# Designing a minibinder against an eL8/eL30/eS12/Gadd45 domain protein

The target is the ribosomal protein eL8/eL30/eS12/Gadd45 domain-containing protein from Pinctada imbricata.

Target sequence: MTLTDCENMEFKSSAESRSSFNVGEALLQTVELAMVDSRLVCGTFQSADMLSTCPESITLCILPDYKEDSDVSILIQHKLIEAYCWENDIPVIKVNGVAGLQKVVSLKNDQNNNANTDLSCLLIQDKEEMAECERMLSKYYWGLVHDNVDPHPVIQLPV

Starting binder: NLLKAFEEFSEFFSILMEKGGSSKLSKLGDYFIKEHKEAKKKIEENENEEEVEKIYFQEFIDDLEELKKSGEIPSEIIDEIKELFLILLQ

The two are predicted to dock like this:
């Protein structure tokens, strides 16, 4: 039996299950859920305001990875936000750009959404019962911390 | 320009510092706001705006070195912030 369903099923199922978690997909799902739940904060100044007034309500900070030739002002704002999140034990996940985020935000093109949403910094506020994708992101992040991974990977968002 | 950056970061620091004075990061904001306030005072005395702002940005860089020596904030964080502010100075 050169092609047995049992052999293929056993090998592929085990390996694929352990490697099936996609952090980029979980992150986009998390942003989408936060947007629907009105738990998404967008923009560096708006994020600074939320961090200063109610940091305990924040479960995740998402920062696009701007290159060295980007506006230095946004790079400084990002470092200050990172430092504040560090002090308050708020997870920070960096992503490879805004294109994937913009796609998710654009899908909710209703009366409350506009094309000028500032995606330079996103905060996810908590809620009583977190979705599976949100719990998996938390496990992913704290796993990096536990394993002393440094620097943390920049997450590649699906487009 | 330096003036726009100074005003923008003073505003950004003011927002971050509203939580309270006990945060280790509040010293960072206090230093920057102090230097900005002193720069504005010198500019009101009719000194060259760009030269004054450059001097007080450099004073803030020196303040960061003092903060790094205290060990209250990880050196890596201070060094990254310092490097970015140095780029603004040219």
């Amino acid at each position: 039996m050169t092609l047995t369903d049992c052999e293929n099923m056993e090998f592929k199922s085990s390996a694929e299950s352990r490697s099936s978690f996609n952090v980029g997909e979980a992150l986009l799902q998390t942003v989408e859920l936060a947007m629907v739940d009105s738990r998404l904060v967008c923009g560096t100044f708006q994020s600074a305001d939320m961090l200063s007034t109610c940091p305990e309500s924040i479960t995740l900070c998402i920062l696009p990875d701007y290159k060295e030739d980007s506006d230095v002002s946004i790079l400084i704002q990002h470092k200050l936000i990172e430092a504040y999140c560090w002090e308050n034990d708020i997870p920070v996940i960096k992503v490879n750009g805004v294109a994937g985020l913009q796609k998710v935000v654009s899908l909710k093109n209703d009366q409350n959404n506009n094309a000028n949403t500032d995606l330079s910094c996103l905060l996810i506020q908590d809620k009583e019962e977190m979705a599976e994708c949100e719990r998996m992101l938390s496990k992913y992040y704290w796993g990096l911390v536990h394993d002393n991974v440094d620097p943390h990977p920049v997450i590649q968002l699906p487009v | 320009n330096l003036l726009k950056a100074f005003e923008e970061f003073s505003e950004f620091f003011s927002i971050l510092m509203e939580k309270g004075g006990s945060s280790k990061l509040s010293k960072l904001g206090d230093y920057f706001i102090k230097e900005h306030k002193e720069a504005k005072k010198k500019i009101e005395e009719n000194e060259n705006e760009e030269e004054v702002e450059k001097i007080y940005f450099q004073e803030f860089i020196d303040d960061l070195e003092e903060l790094k020596k205290s060990g209250e904030i990880p050196s890596e964080i201070i060094d990254e912030i310092k490097e970015l502010f140095l780029i603004l100075l040219q």

Every structure and every verdict on binding here comes from computation, with no experimental measurement behind it.

## Trial 1

Four binder mutations go in together: phenylalanine 9 to tyrosine, phenylalanine 12 to methionine, leucine 16 to arginine and isoleucine 73 to valine. The variant is a far poorer predicted binder, and the starting design remains the incumbent.

In helix 1, Tyr9 adds hydrogen bonds to target Ser73, and Met12 keeps the phenylalanine's partners. Arg16, however, gives up packing on target Ala48 and Tyr84. A charge in that hydrophobic spot is a plausible cause, though it is not tested alone. Loop position 73 has no steady contact either way.

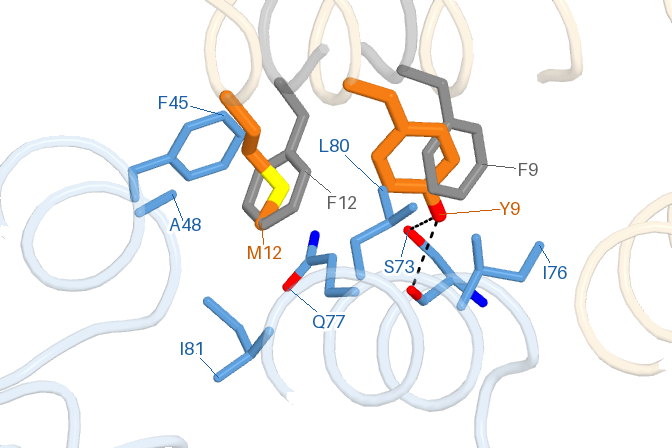
Phenylalanine 12 to methionine and phenylalanine 9 to tyrosine near target Phe45, Ser73 and Leu80, with old side chains gray, new ones orange and target residues blue. Each close-up shows one of several predicted models, with close polar atoms joined by dashes; only those that persist from model to model count as bonds in the text.

## Trial 2

Glutamate 80 to glutamine, in binder helix 4, has a roughly neutral predicted effect, so the incumbent stands. The salt bridge to target Lys79 becomes a hydrogen bond, and packing persists. A neutral polar partner apparently serves this lysine about as well as an acid.

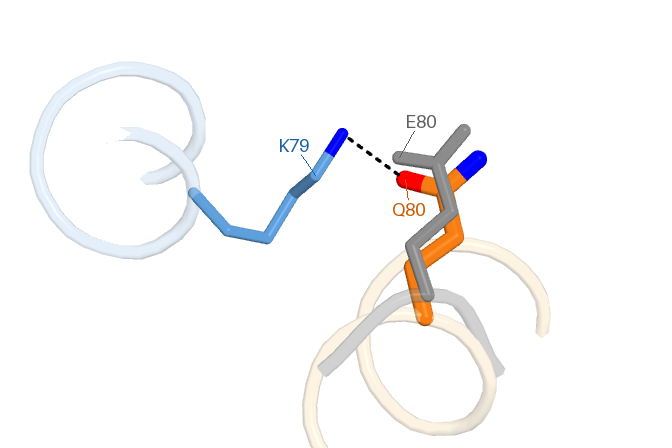
Glutamate 80 to glutamine beside target Lys79.

## Trial 3

The binder changes lysine 19 to tryptophan, leucine 28 to isoleucine and proline 74 to isoleucine. The result is far inferior by the score and is dropped.

Loop residue Trp19 packs on target Ser52 just as lysine does, gaining no partner for its bulk. Ile74 only grazes target Trp86, where proline packs, and Ile28 loses a faint touch on target Leu80. Binder Lys24 also loses its backbone hydrogen bond to target Glu87. A loosened hold around Trp86 and Glu87 may be responsible.

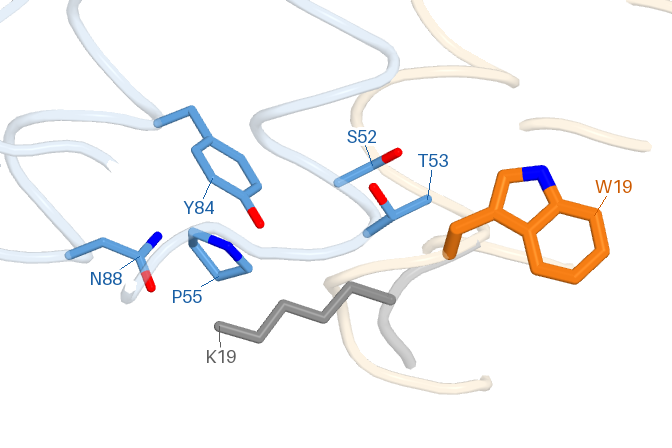
Lysine 19 to tryptophan near target Ser52, Pro55 and Tyr84.

## Trial 4

Phenylalanine 9 to isoleucine gives a better predicted binder, which becomes the incumbent.

The smaller side chain keeps its packing on target Ile76 and leaves Ser73. Binder Glu8 trades packing on target Phe45 for a hydrogen bond to Ser73, despite nearing the like charge of Asp71, and binder Leu16 reaches target Leu80. Removing the ring may let helix 1 settle more comfortably.

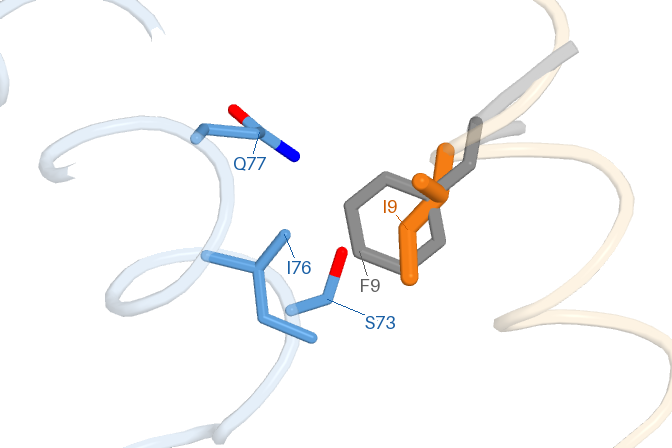
Phenylalanine 9 to isoleucine beside target Ser73, Ile76 and Gln77.

## Trial 5

This trial combines glutamate 8 to proline, leucine 16 to phenylalanine, methionine 17 to glutamine and leucine 84 to phenylalanine. The predicted effect is negative, and the incumbent stays.

Pro8 loses the hydrogen bond to target Ser73 and could strain helix 1. Both new rings reach fewer partners than the leucines: Phe16 loses target Leu51 and Leu80, and Phe84 loses target Lys79. Position 17 stays off the interface. Proline or added bulk could each explain the decline.

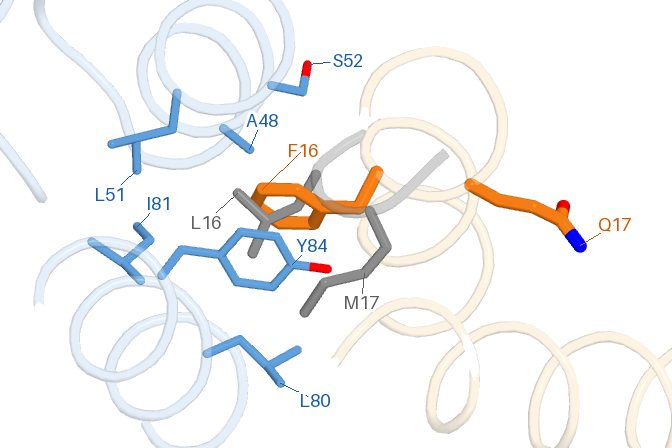
Leucine 16 to phenylalanine and methionine 17 to glutamine, with target Ala48, Leu51, Leu80 and Tyr84.

## Trial 6

Helix 1 takes glutamate 8 to aspartate, glutamate 11 to arginine, phenylalanine 12 to leucine and glutamate 18 to lysine. The variant scores about level with the incumbent and is not kept.

Lys18 gains a salt bridge to target Asp49. Asp8 loses the hydrogen bond to target Ser73 but joins Arg11 in packing on Phe45. Leu12 holds target Phe45, Gln77 and Leu80 while releasing Thr44, Ala48 and Ile81. Gains and losses may cancel.

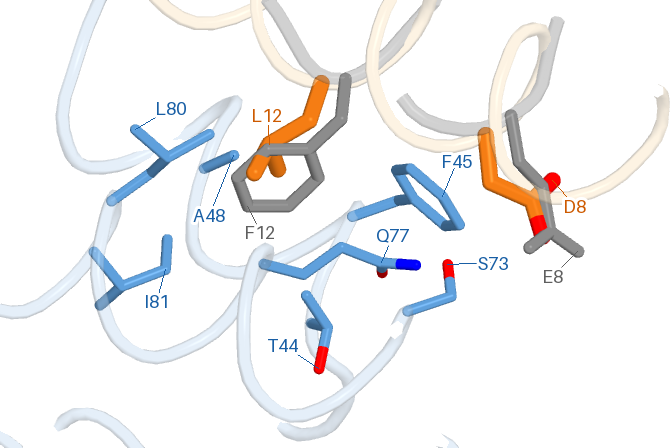
Phenylalanine 12 to leucine and glutamate 8 to aspartate near target Phe45, Ser73, Gln77 and Leu80.

## Trial 7

The mutations are phenylalanine 12 to leucine, glycine 21 to arginine, isoleucine 77 to methionine and isoleucine 81 to leucine. Together they are superior by the score, and all four enter the incumbent.

Where loop residue Gly21 has no steady contact, arginine packs on target Pro55 and Tyr84, forms a salt bridge with Glu56 and makes a backbone-mediated hydrogen bond with Asn88. Neighbouring binder residues 22 to 24 gain contacts too. In helix 4, Met77 retains target Ala83 and Trp86, and Leu81 adds Leu80, while Leu12 covers less than the ring it replaces. The newly anchored loop is the likeliest contributor, though no variant isolates it.

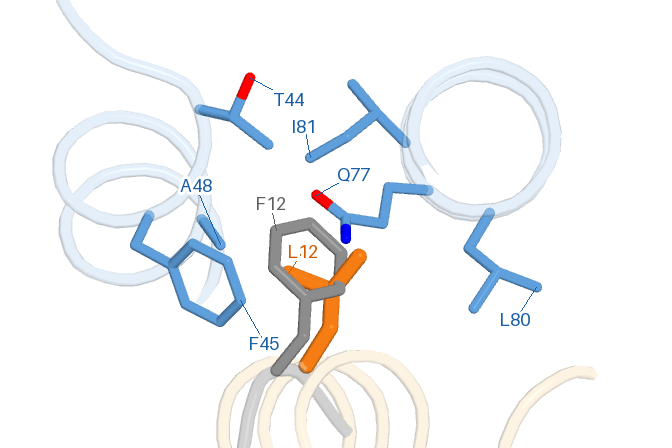
Phenylalanine 12 to leucine among target Phe45, Ala48, Gln77 and Leu80.

## Trial 8

Glutamate 11 to lysine leaves predicted binding essentially unchanged, and the incumbent keeps glutamate. Both side chains pack on target Phe45, suggesting that their carbon stems matter more than the charge at the tip.

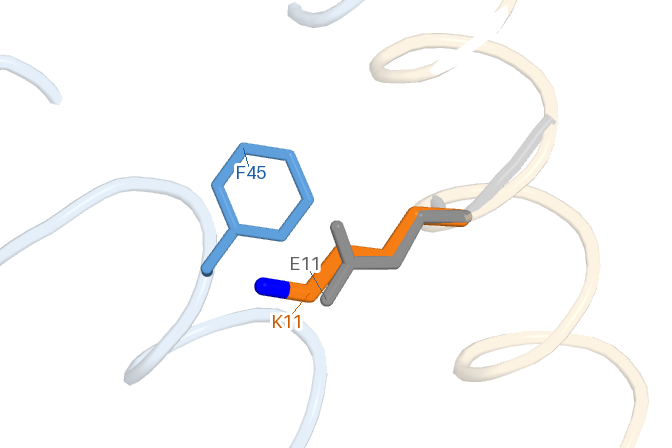
Glutamate 11 to lysine against target Phe45.

## Trial 9

Lysine 19 to tyrosine, arginine 21 to tyrosine, serine 23 to arginine and glutamate 80 to leucine are made together. The predicted effect is strongly negative, and none is retained.

No reliable bound arrangement emerges, so the new contacts are unknown. The mutations remove the side chains that form salt bridges with target Glu56 and Lys79, along with the hydroxyl that bonds to Glu87. Losing these polar links while crowding the loop with rings may be too much at once.

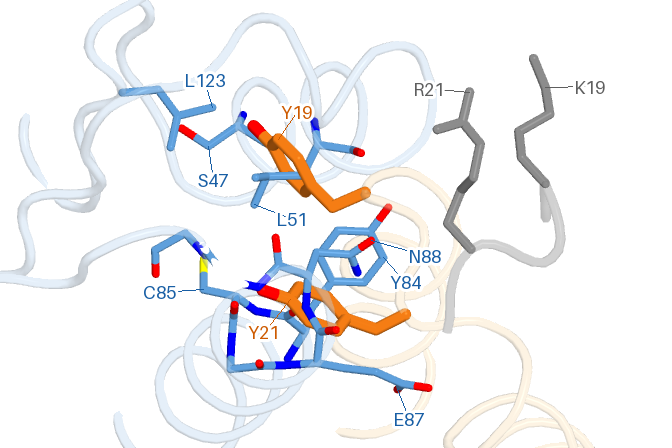
Arginine 21 to tyrosine and lysine 19 to tyrosine, laid onto the incumbent's pose near target Leu51, Tyr84 and Asn88.

## Trial 10

With leucine 16 to alanine, lysine 24 to glutamate and leucine 84 to isoleucine, the design is a much poorer predicted binder. The incumbent holds.

The variant's placement is uncertain, so only the old contacts offer clues. Alanine is probably too short to span target Ala48, Leu80 and Tyr84. Glu24 puts an acid where lysine lies against target Trp86 and the acidic Glu87. Isoleucine branches closer to the backbone and may fit poorly against target Val72, Leu75, Ile76 and Lys79.

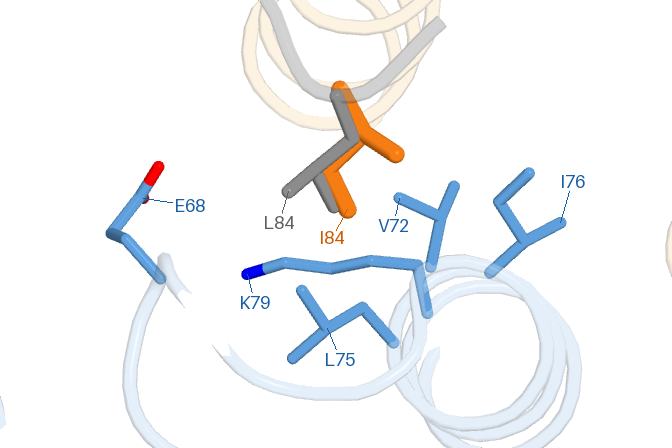
Leucine 84 to isoleucine near target Val72, Leu75, Ile76 and Lys79.

## Trial 11

The binder receives phenylalanine 13 to asparagine, leucine 16 to aspartate, leucine 28 to methionine and phenylalanine 85 to histidine. It is far inferior by the score and is set aside.

The complex cannot be modelled with confidence. In the incumbent, Phe13 and Leu16 cover target Leu80, which Leu28 only brushes, and Phe85 covers target Ile76. Polar replacements would be costly to bury against these nonpolar surfaces and might also destabilize the binder's fold.

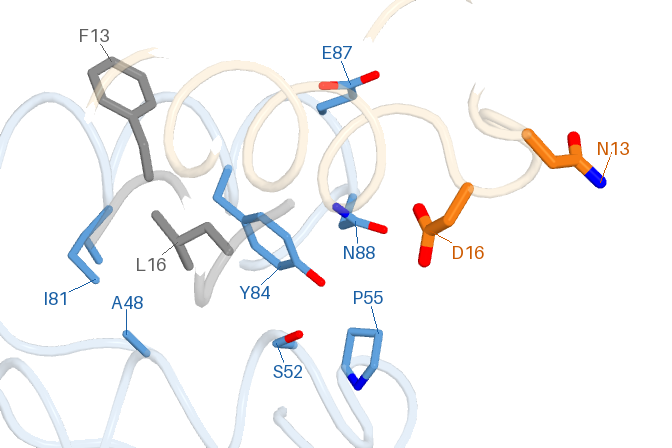
Leucine 16 to aspartate and phenylalanine 13 to asparagine, laid onto the incumbent's pose near target Ala48, Ile81 and Tyr84.

## Trial 12

For leucine 81 to phenylalanine the predicted effect is negligible, and leucine stays. The ring keeps target Lys79 and Leu80 and adds Ala83. This helix 4 site seems to have room for a larger hydrophobic residue without rewarding it.

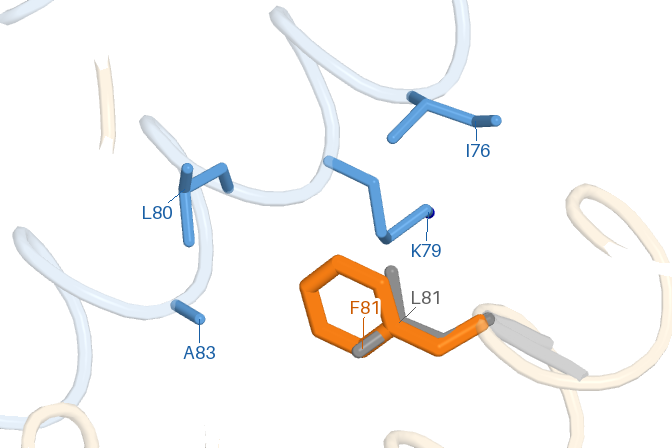
Leucine 81 to phenylalanine beside target Lys79, Leu80 and Ala83.

## Trial 13

Leucine 25 to lysine, in helix 2, makes a poorer predicted binder and is not carried forward.

Leucine packs on target Tyr84 and bonds through its backbone to Glu87, whereas lysine makes no steady contact. Binder Arg21 also loses target Pro55 and Asn88, and binder Ser22 leaves Tyr84. New contacts elsewhere, including binder Ser26 with target Glu87, evidently do not compensate. Leu25 appears to brace the preceding loop against the target.

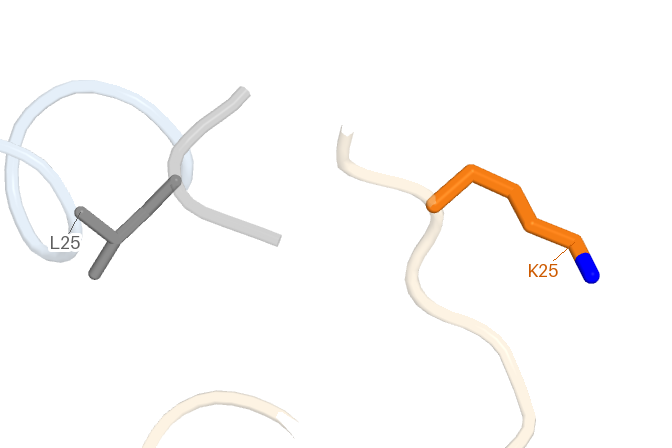
Leucine 25 to lysine, with the old binder laid onto the new pose and no target residue close enough to be drawn.

## Trial 14

The trial pairs serine 22 to alanine and serine 23 to lysine with glutamate 80 to aspartate. The predicted effect is positive, and this variant takes over as incumbent.

Ala22 still packs on target Tyr84, and Asp80 preserves the salt bridge to target Lys79. Lys23 keeps the backbone hydrogen bond to target Glu87 but loses serine's side-chain bond. The contacts do not explain the gain. A positive charge near Glu87, or a less polar residue on Tyr84, might help.

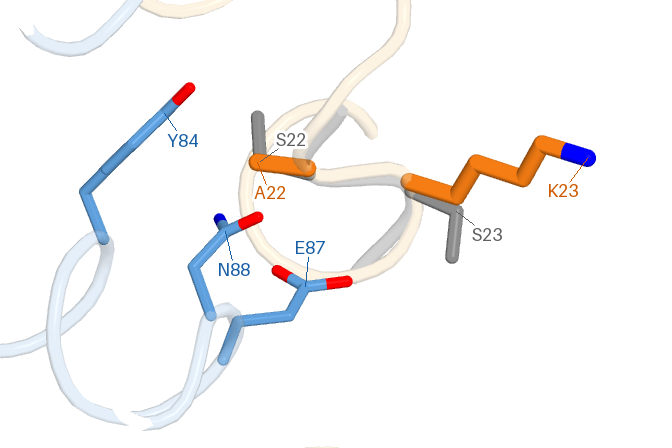
Serine 22 to alanine and serine 23 to lysine near target Tyr84, Glu87 and Asn88.

## Trial 15

Alanine 5 to serine, glutamate 11 to leucine, isoleucine 73 to valine and methionine 77 to asparagine yield a design that is inferior by the score. The incumbent is unchanged.

Positions 5 and 11 keep their contacts. Asn77 loses methionine's packing on target Ala83 and Trp86, and Val73, Lys24 and Pro74 of the binder all come away from Trp86 too. Uncovering that large aromatic side chain is the most plausible cost.

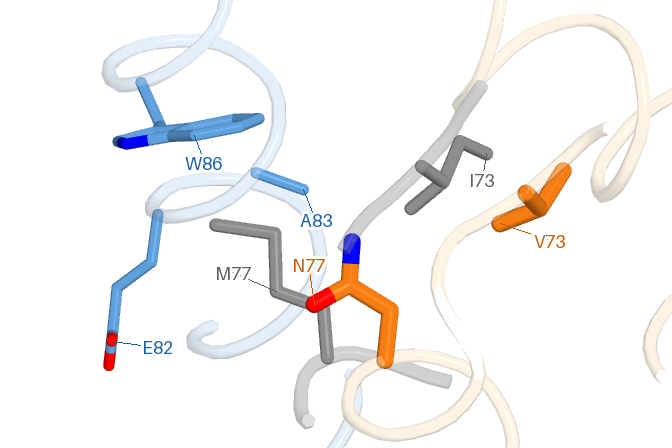
Methionine 77 to asparagine and isoleucine 73 to valine near target Glu82, Ala83 and Trp86.

## Trial 16

The mutations are leucine 12 to arginine, phenylalanine 13 to methionine and phenylalanine 85 to methionine. Predicted binding is far poorer, so the incumbent remains.

No dependable docking is found. Arg12 would bring a charge between target Phe45 and Leu80, where the other residues tried are all hydrophobic. The methionines also replace rings resting on target Leu80 and Ile76, so the causes cannot be separated.

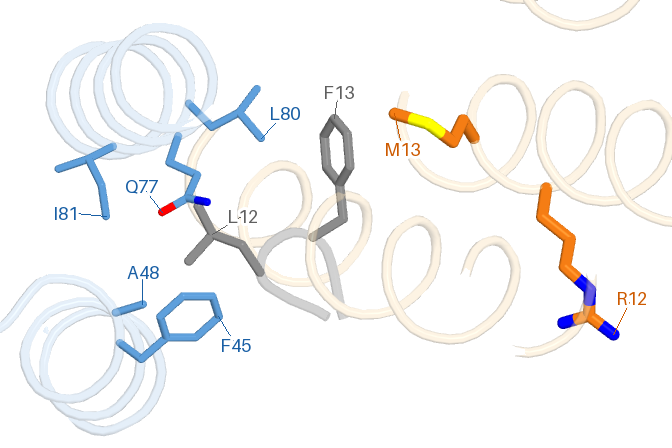
Leucine 12 to arginine and phenylalanine 13 to methionine, laid onto the incumbent's pose near target Phe45, Gln77 and Leu80.

## The final design

The best design overall comes from trial 14 and also carries the mutations of trials 4 and 7. It is a far better predicted binder than the start, with a confidently modelled interface.

Final binder: NLLKAFEEISELFSILMEKGRAKKLSKLGDYFIKEHKEAKKKIEENENEEEVEKIYFQEFIDDLEELKKSGEIPSEMIDDLKELFLILLQ

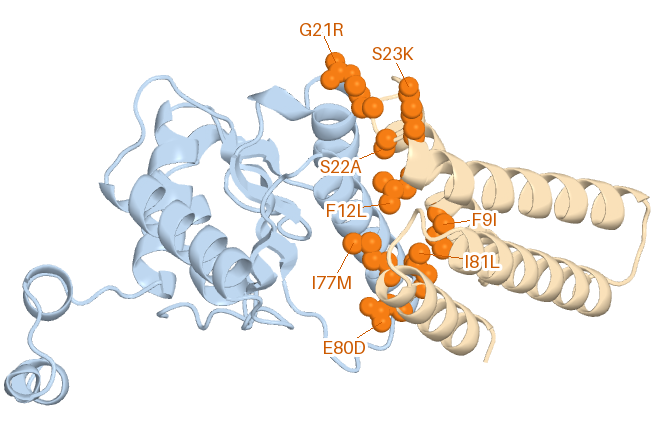
The final complex, with the target pale blue, the binder pale orange and side chains that differ from the start as orange spheres.

## What the target wants

The predictions favor hydrophobic cover along the target helix running from Val72 to Asn88, and on nearby Phe45 and Ala48. Binder helix 1 supplies Ile9, Leu12, Phe13, Ile15 and Leu16, while helix 4 supplies Leu81, Leu84, Phe85, Ile87 and Leu88. Single mutations show that isoleucine beats phenylalanine at position 9, and that position 81 accepts leucine or phenylalanine.

Around target Tyr84, Trp86 and Glu87, the favored designs have Leu25, Pro74 and a hydrophobic residue at 77, with backbone hydrogen bonds from binder residues 23 to 25. Arg21 reaches target Glu56, and an acid or amide at binder position 80 suits target Lys79. Position 11 tolerates either charge.

The predictions argue against lysine at binder position 25. On the weaker evidence of combined mutations, they also disfavor charge at 12, replacing Leu16 or Leu84, polar residues at 13, 77 or 85, and aromatic rings at 19 or 21.